Mutating a minibinder against a DUF1801 protein

The starting design is a 67-residue minibinder that lays two helices against a DUF1801 domain-containing protein from a Verrucomicrobiota bacterium. Helix 1 reaches the target's histidine-rich loop and neighboring strands, while helix 2 runs across the strands toward a target helix. Every structure and binding effect described here is computed, not measured.

Target sequence, possibly one domain of the protein: MNRDFESIFASLREILRRHSKNLTVTEDTPTRYTLNGGKHPTHKTPVDIAWIHIGKNYVSFHHMGVYGCERLRESLSPALKARMQGESCFNFKKPDEALFKELDQMTVHGFAAFRKAGHL

Starting binder: MTLEELEELFFRFLIMFMDRMYRFRERRRRQGRKGGPDADEEEEQLFREFDRLARRFFREFEEARAQ

The two are predicted to dock like this:
Amino acid sequence: MNRDFESIFASLREILRRHSKNLTVTEDTPTRYTLNGGKHPTHKTPVDIAWIHIGKNYVSFHHMGVYGCERLRESLSPALKARMQGESCFNFKKPDEALFKELDQMTVHGFAAFRKAGHL
Amino acid sequence: MTLEELEELFFRFLIMFMDRMYRFRERRRRQGRKGGPDADEEEEQLFREFDRLARRFFREFEEARAQ
């Protein structure tokens, strides 16, 4: 629908897809992309760990490993922190290649943090 | 609070948040239709709560380590 949203979604999906080795893609639609493979002590099936969603007002990017690591969150640039809605998810209305490059690095570190903590 | 005790509380908090997100996403799947603004707002509130509490844990973590 929104051309910017489609462009943002494609860029963000490529970030998650590039780092999806040994993970399962459980949603892959024009408006949603979800990686699954998280470990949870009480659920026998793996849980979702990162996903992207085209919403009404923005495209949202979610990464559970990033949210579990305060040190990684402290290292975010002011521009990327400004895209956090509330205090936890990243929302985009316009493409921004520099921010997407930073988000790519953050994704790698977030998965590494999750793996170290025993959740991936 | 000791550093070990703080670390255990943080992992319990992270697991609890992952459980809440699992239940939220499973409920959405059962409804068979993507939620509208109300579902988006509920997800935002979950992440807002997580972020606020996580920052408190990491702040206390650094203070405990500095002792």
């Amino acid at each position: 629908m929104n051309r910017d949203f489609e462009s943002i979604f494609a860029s963000l999906r490529e970030i998650l897809r590039r780092h999806s080795k040994n993970l399962t893609v459980t949603e892959d639609t024009p408006t949603r992309y979800t990686l699954n493979g998280g470990k949870h002590p009480t659920h026998k099936t793996p849980v979702d760990i990162a996903w992207i969603h085209i919403g009404k007002n923005y495209v949202s990017f979610h990464h559970m490993g990033v949210y579990g690591c305060e040190r990684l969150r402290e290292s975010l640039s002011p521009a990327l922190k400004a895209r956090m809605q509330g205090e936890s998810c990243f929302n985009f209305k316009k493409p921004d290649e520099a921010l997407f490059k930073e988000l790519d690095q953050m994704t790698v570190h977030g998965f590494a943090a999750f793996r170290k903590a025993g959740h991936l | 609070m000791t550093l070990e005790e703080l670390e255990e509380l943080f992992f319990r908090f992270l697991i609890m948040f992952m459980d809440r997100m699992y239940r939220f996403r499973e409920r959405r799947r059962r409804q068979g239709r993507k939620g509208g603004p109300d579902a988006d707002e509920e997800e935002e509130q979950l992440f807002r709560e997580f972020d606020r509490l996580a920052r408190r844990f990491f702040r206390e973590f650094e203070e405990a380590r500095a002792q």

Each mutant is compared with the parent sequence, the best design up to that point. Mutations are always in the binder.

1. Q: R29, in helix 1, forms a salt bridge with the target's D48. What does R29I do?

A: Predicted binding is weaker, and the mutant has no reliable placement on the target. Isoleucine cannot pair with a carboxylate, which may explain the loss. The parent stays.

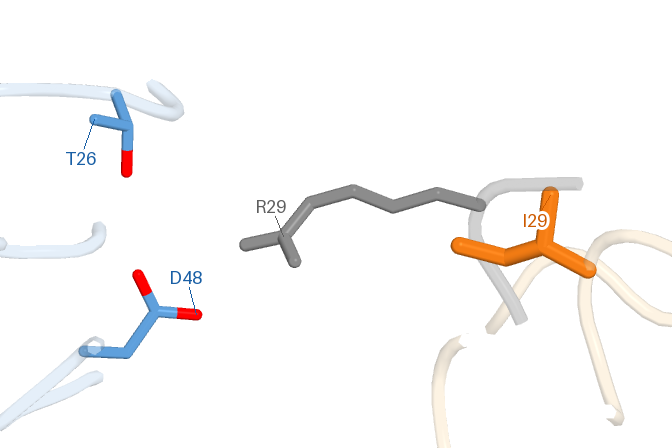
R29I laid onto the parent's pose near target T26 and D48, with the old side chain gray, the new one orange and target residues blue. In every panel, a dashed line is a polar contact in that particular model; only those that persist from model to model count as bonds in the text.

2. Q: R48, in helix 2, has no lasting contact with the target. How does R48Y fare?

A: It outperforms the parent in silico and is carried forward. The tyrosine rests against the target's Q85 and hydrogen-bonds to it. A ring with a polar tip seems to suit this loop glutamine, though helix 1 contacts also rearrange.

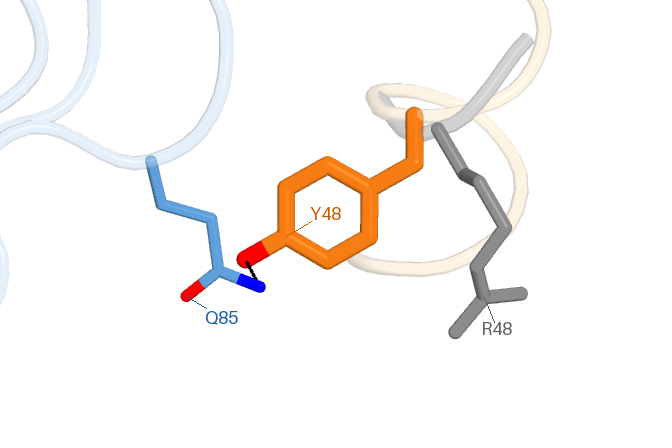
R48Y and target Q85, with the old binder laid onto the new pose.

3. Q: I15, in helix 1, leans against the target's H40 and H43. What comes of I15F?

A: The mutation is predicted to impair binding and is set aside. The ring reaches target K39, H40, P41, V47 and H119, but binder L14 and M18 lose H119, and F11 loses target G118. The extra bulk may displace its neighbors in this parent.

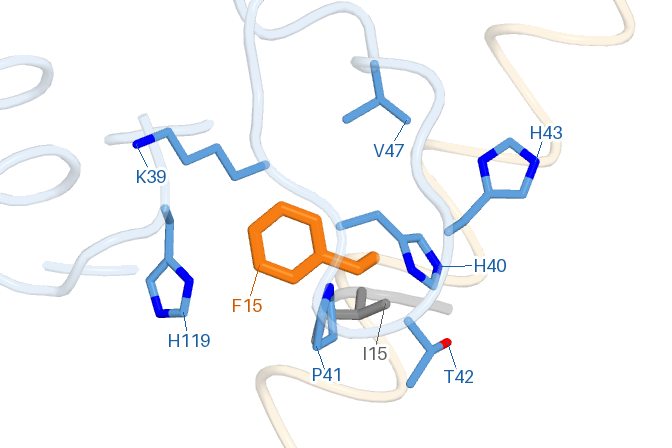
I15F beside target K39, H40, P41, H43, V47 and H119.

4. Q: D51, in helix 2, touches the target's G86 and hydrogen-bonds to its Y67 and the backbone of its E87. What happens with D51H?

A: Predicted binding is far weaker, with no dependable pose, so D51 stays. A compact carboxylate can accept hydrogen bonds from both a hydroxyl and a backbone amide, an arrangement the larger imidazole probably cannot reproduce.

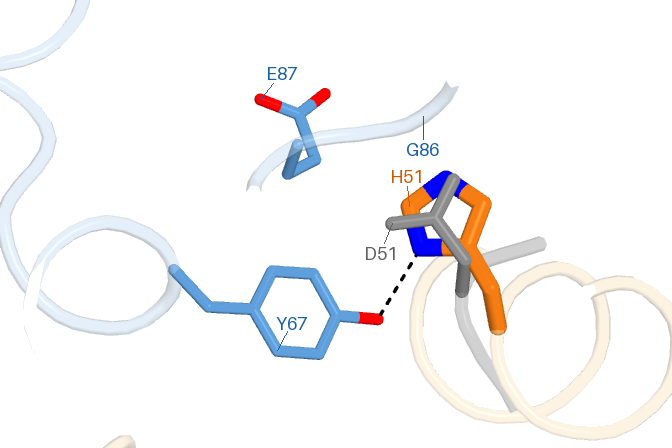
D51H with target Y67, G86 and E87.

5. Q: Y22 lies against the target's T45 and P46, R29 now only grazes its D48, and D40 pairs with its R32 and hydrogen-bonds to its H53. How do Y22L, R29M and D40E perform together?

A: This mutant underperforms badly in silico and is dropped. No convincing pose emerges. The longer acid at 40 might misalign its polar contacts, but the three effects cannot be separated.

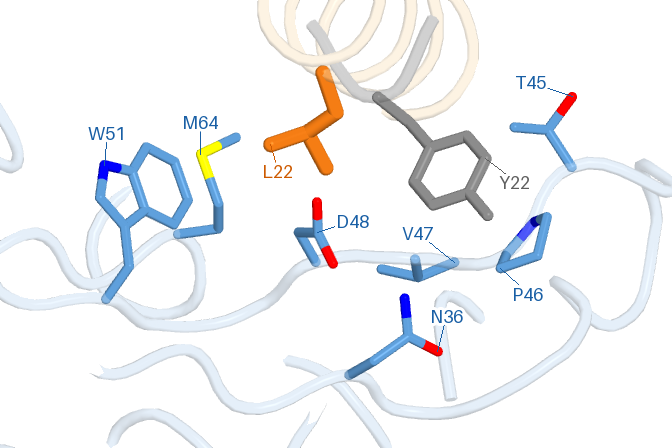
Y22L laid onto the parent's pose, near target T45, P46, V47 and D48.

6. Q: R25, in helix 1, rests on the target's W51 and forms a salt bridge with its D48, close to its like-charged R32. What is the effect of R25Y?

A: It is computed to be highly unfavorable, leaving the binder without a well-defined pose. Tyrosine gives up the salt bridge and may be too bulky to offer D48 a hydrogen bond instead. The parent is kept.

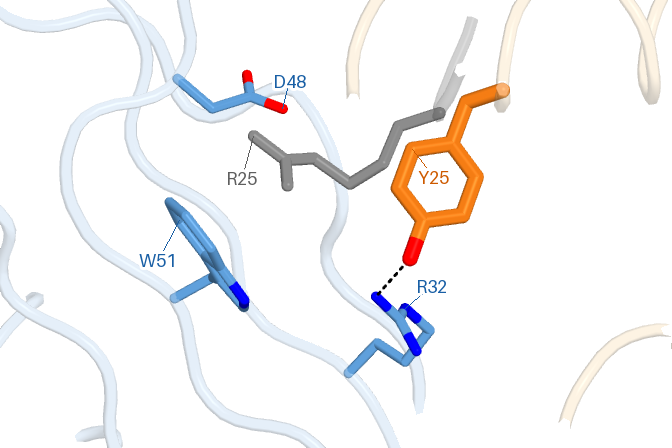
R25Y among target R32, D48 and W51.

7. Q: I15 touches the target's H40 and H43, Y22 its T45 and P46, and R25 its D48 and W51. What follows from combining I15F, Y22T and R25H?

A: Predicted binding is improved, and this becomes the parent sequence. F15 meets target H40, P41, V47 and H119. T22 settles against target V47 and D48, hydrogen-bonding to the latter's backbone. H25 hydrogen-bonds to D48 and keeps W51, without arginine's charge clash with R32. Since I15F alone is predicted to impair binding, the smaller residues may let helix 1 accommodate the ring, but no single mutation can be credited.

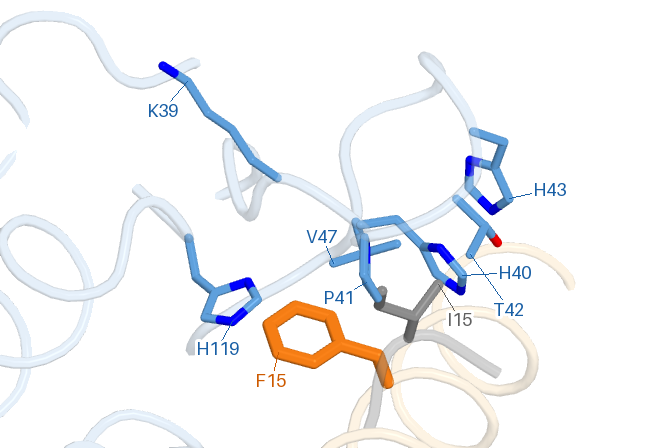
I15F, one of this mutant's three mutations, beside target H40, P41, V47 and H119.

8. Q: F58, in helix 2, lies against the target's Y67, R73 and E87. What does F58D change?

A: Predicted binding is essentially unchanged, and the parent stays. The aspartate gives up the ring's contacts and sits near the like-charged E87. Binder D19 gains contacts with target H40 and H43, but the contacts do not clearly explain the tolerance.

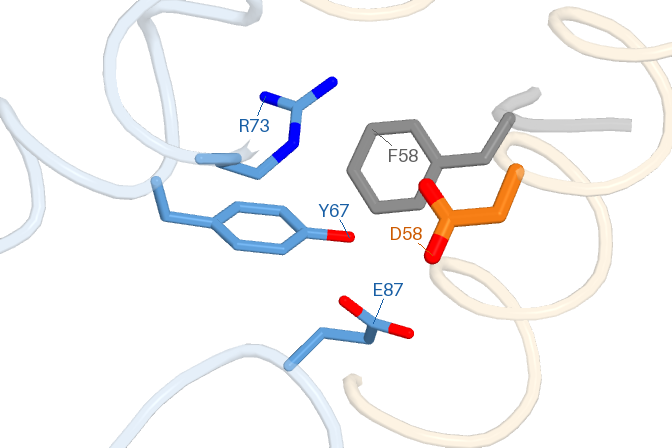
F58D with target Y67, R73 and E87.

9. Q: M21 touches the target's W51, the loop residue R33 has no persistent partner, and D40 now only brushes target R32 and H53. How does M21K, R33S and D40Q turn out?

A: Predicted binding is reduced, so none is kept. K21 still touches W51, S33 stays free, and Q40 remains marginal. Placing a charge against tryptophan or removing an acid near R32 could be responsible, though neither is tested alone.

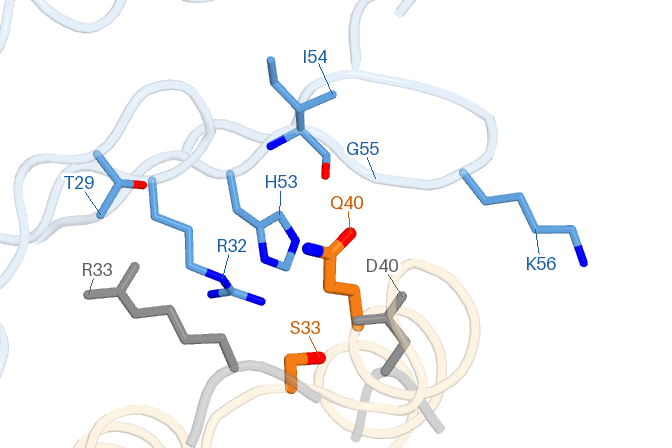
D40Q and R33S, with target residues including R32, H53 and K56.

10. Q: R55, in helix 2, makes a salt bridge with the target's E87. What about R55N?

A: The mutant performs about as well as its parent in silico and is not adopted. Asparagine hardly reaches E87, suggesting that this ion pair adds little here.

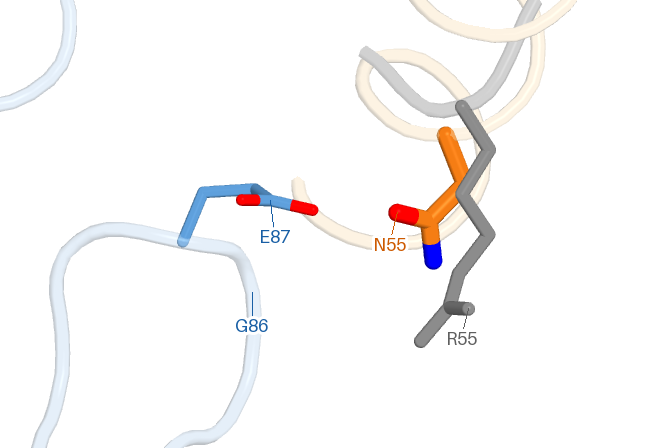
R55N near target G86 and E87.

11. Q: F58 still contacts the target's Y67, R73 and E87. How does F58E compare?

A: Predicted binding stays about level, and F58 remains. Like aspartate, glutamate ends up near the negative E87. This parent appears not to depend on the ring.

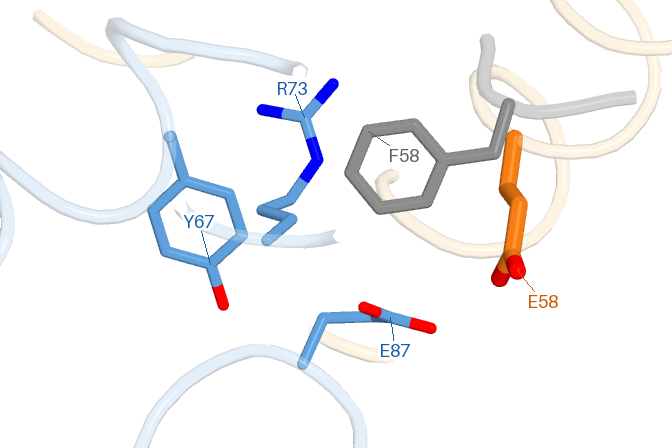
F58E with target Y67, R73 and E87.

12. Q: H25 hydrogen-bonds to the target's D48 and rests on its W51. What results from H25L?

A: The mutant is rejected, as predicted binding is much weaker. Leucine holds neither partner, and binder D19 and R28 lose their links to target H43 and E27. Together with R25Y, this suggests that position 25 needs a donor correctly placed for D48.

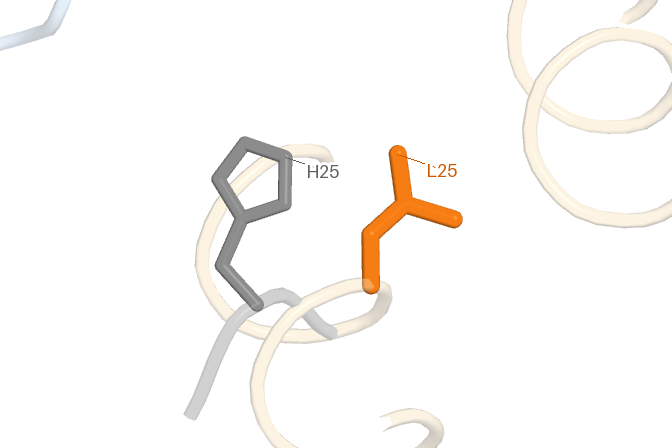
H25L, with the old binder laid onto the new pose and no target residue close enough to draw.

13. Q: R30, in helix 1, has no regular contact with the target. What does R30A do?

A: The computed effect is neutral, and the parent is retained. Alanine is equally uninvolved, as expected for a position outside the interface.

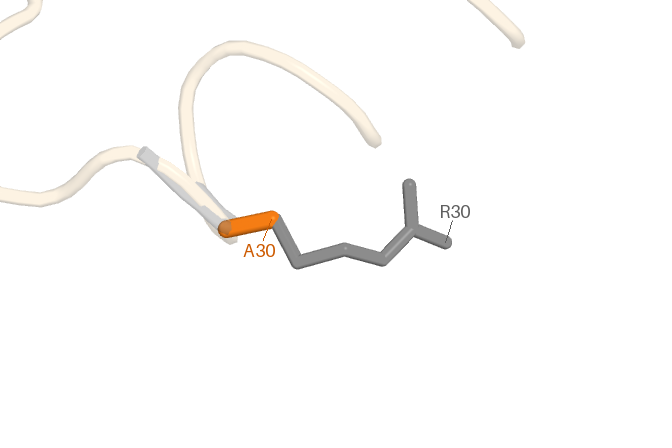
R30A, with no target residue close enough to draw.

14. Q: E62, in helix 2, also lacks a stable partner on the target. What is the result of E62R?

A: It is computed to be strongly favorable and joins the parent sequence. R62 has no stable partner either, but binder D40 gains a salt bridge with target R32, and D51 a hydrogen bond to target Y67. The charge reversal may act through longer-range electrostatics or helix positioning; direct contacts do not explain it.

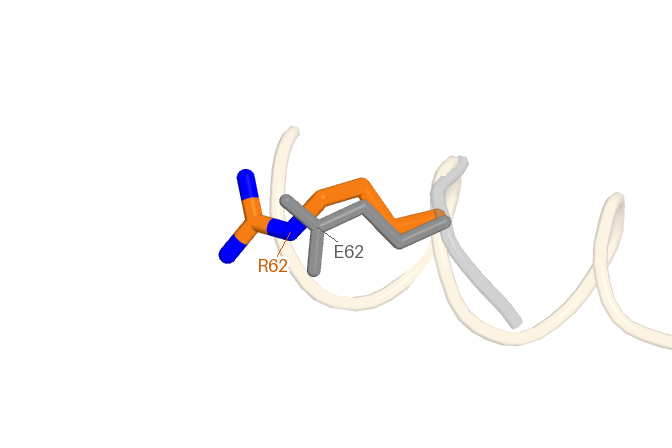
E62R, with no target residue near enough to be shown.

15. Q: With R62 in place, F58 again lies against the target's Y67, R73 and E87. How does F58E fare in this parent?

A: Here it is predicted to impair binding severely, and F58 is kept. E58 sits near the like-charged E87, and binder D51 loses its hydrogen bonds to Y67 and the E87 backbone. The ring may support a network that is more complete in this parent, which would explain why acids are tolerated before E62R.

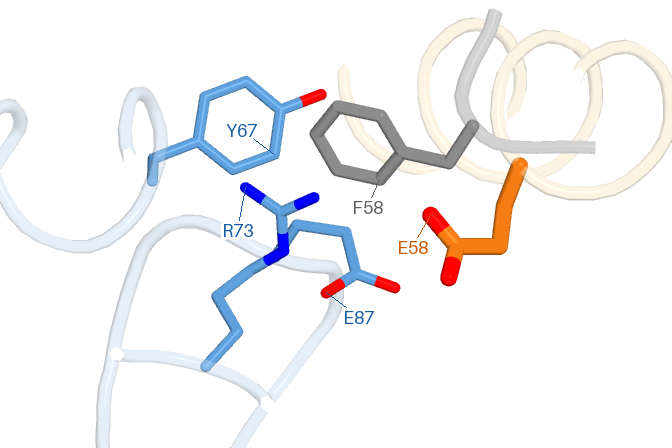
F58E in the R62 parent, with target Y67, R73 and E87.

16. Q: F11 touches the target's G68 and H119, F47 its H62, Y67 and C89, and F58 its Y67, R73 and E87. What happens with F11T, F47R and F58E?

A: Predicted binding drops sharply, and the parent stands. The binder shifts, and none of the new residues keeps hold of the target. Lost aromatic packing is a plausible cause, but F58E alone is already very unfavorable, leaving the other two effects uncertain.

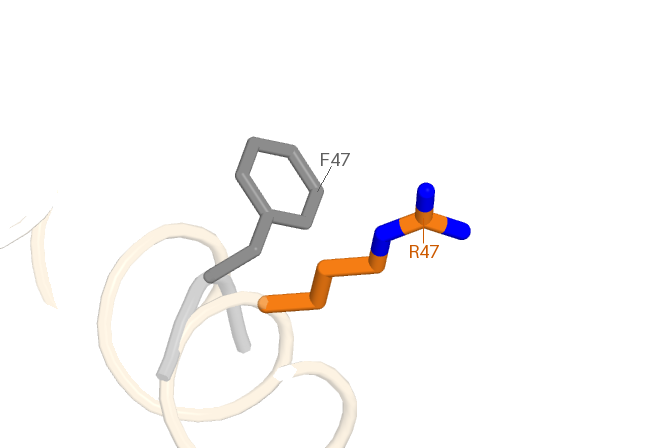
F47R, with the old binder laid onto the new pose and no target residue close enough to draw.

17. Q: F17 contacts the target's M64, D19 touches its H40 and hydrogen-bonds to its H43, and F58 meets its Y67, R73 and E87. What do F17H, D19A and F58E do together?

A: The mutant underperforms by a wide margin in silico and is discarded. H17 and A19 only skim the target, E58 lies near E87, and binder D40 loses its bonds to target R32 and H53. Again, F58E could account for the result by itself.

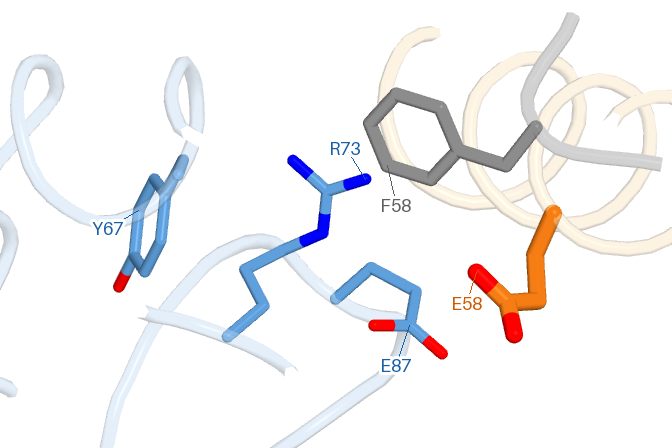
F58E, one of this mutant's three mutations, with target Y67, R73 and E87.

The best design overall is mutant 14, carrying I15F, Y22T, R25H, R48Y and E62R. Its predicted binding is far stronger than the starting design's, and its interface is modelled with confidence.

Final binder: MTLEELEELFFRFLFMFMDRMTRFHERRRRQGRKGGPDADEEEEQLFYEFDRLARRFFREFREARAQ

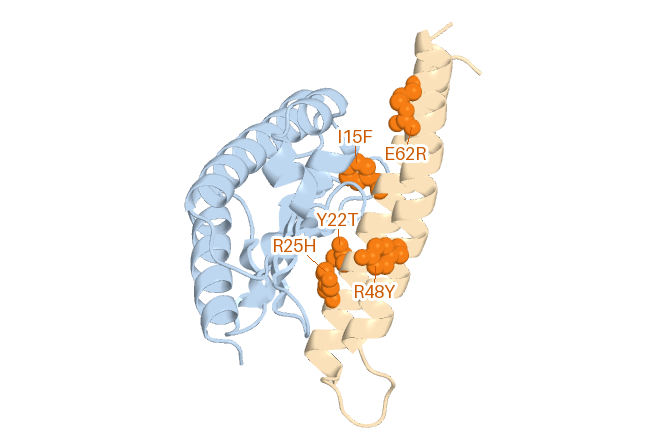
The final complex, with the target pale blue, the binder pale orange and side chains that differ from the start as orange spheres.

For this target, the predictions favor a nonpolar core with precisely placed polar groups around it. Binder F11, F15, F17 and M18 cover the target's surface around V47, M64 and H119, while F10, L14, F47, F50 and F58 gather around its Y67. Most of these roles rest on modelled contacts alone, and F15 is favored only together with T22 and H25.

On helix 1, the predictions favor a small hydroxyl-bearing residue at 22 and histidine at 25 to engage target D48, with arginine kept at 29. On helix 2, they favor tyrosine at 48 for target Q85, aspartate at 51 for Y67 and the E87 backbone, and arginine at 62. D40 pairs with target R32, though its contribution is not isolated, and positions 30 and 55 appear tolerant. The substitutions to avoid are leucine or tyrosine at 25, isoleucine at 29, histidine at 51 and, once R62 is present, glutamate at 58 beside the target's E87.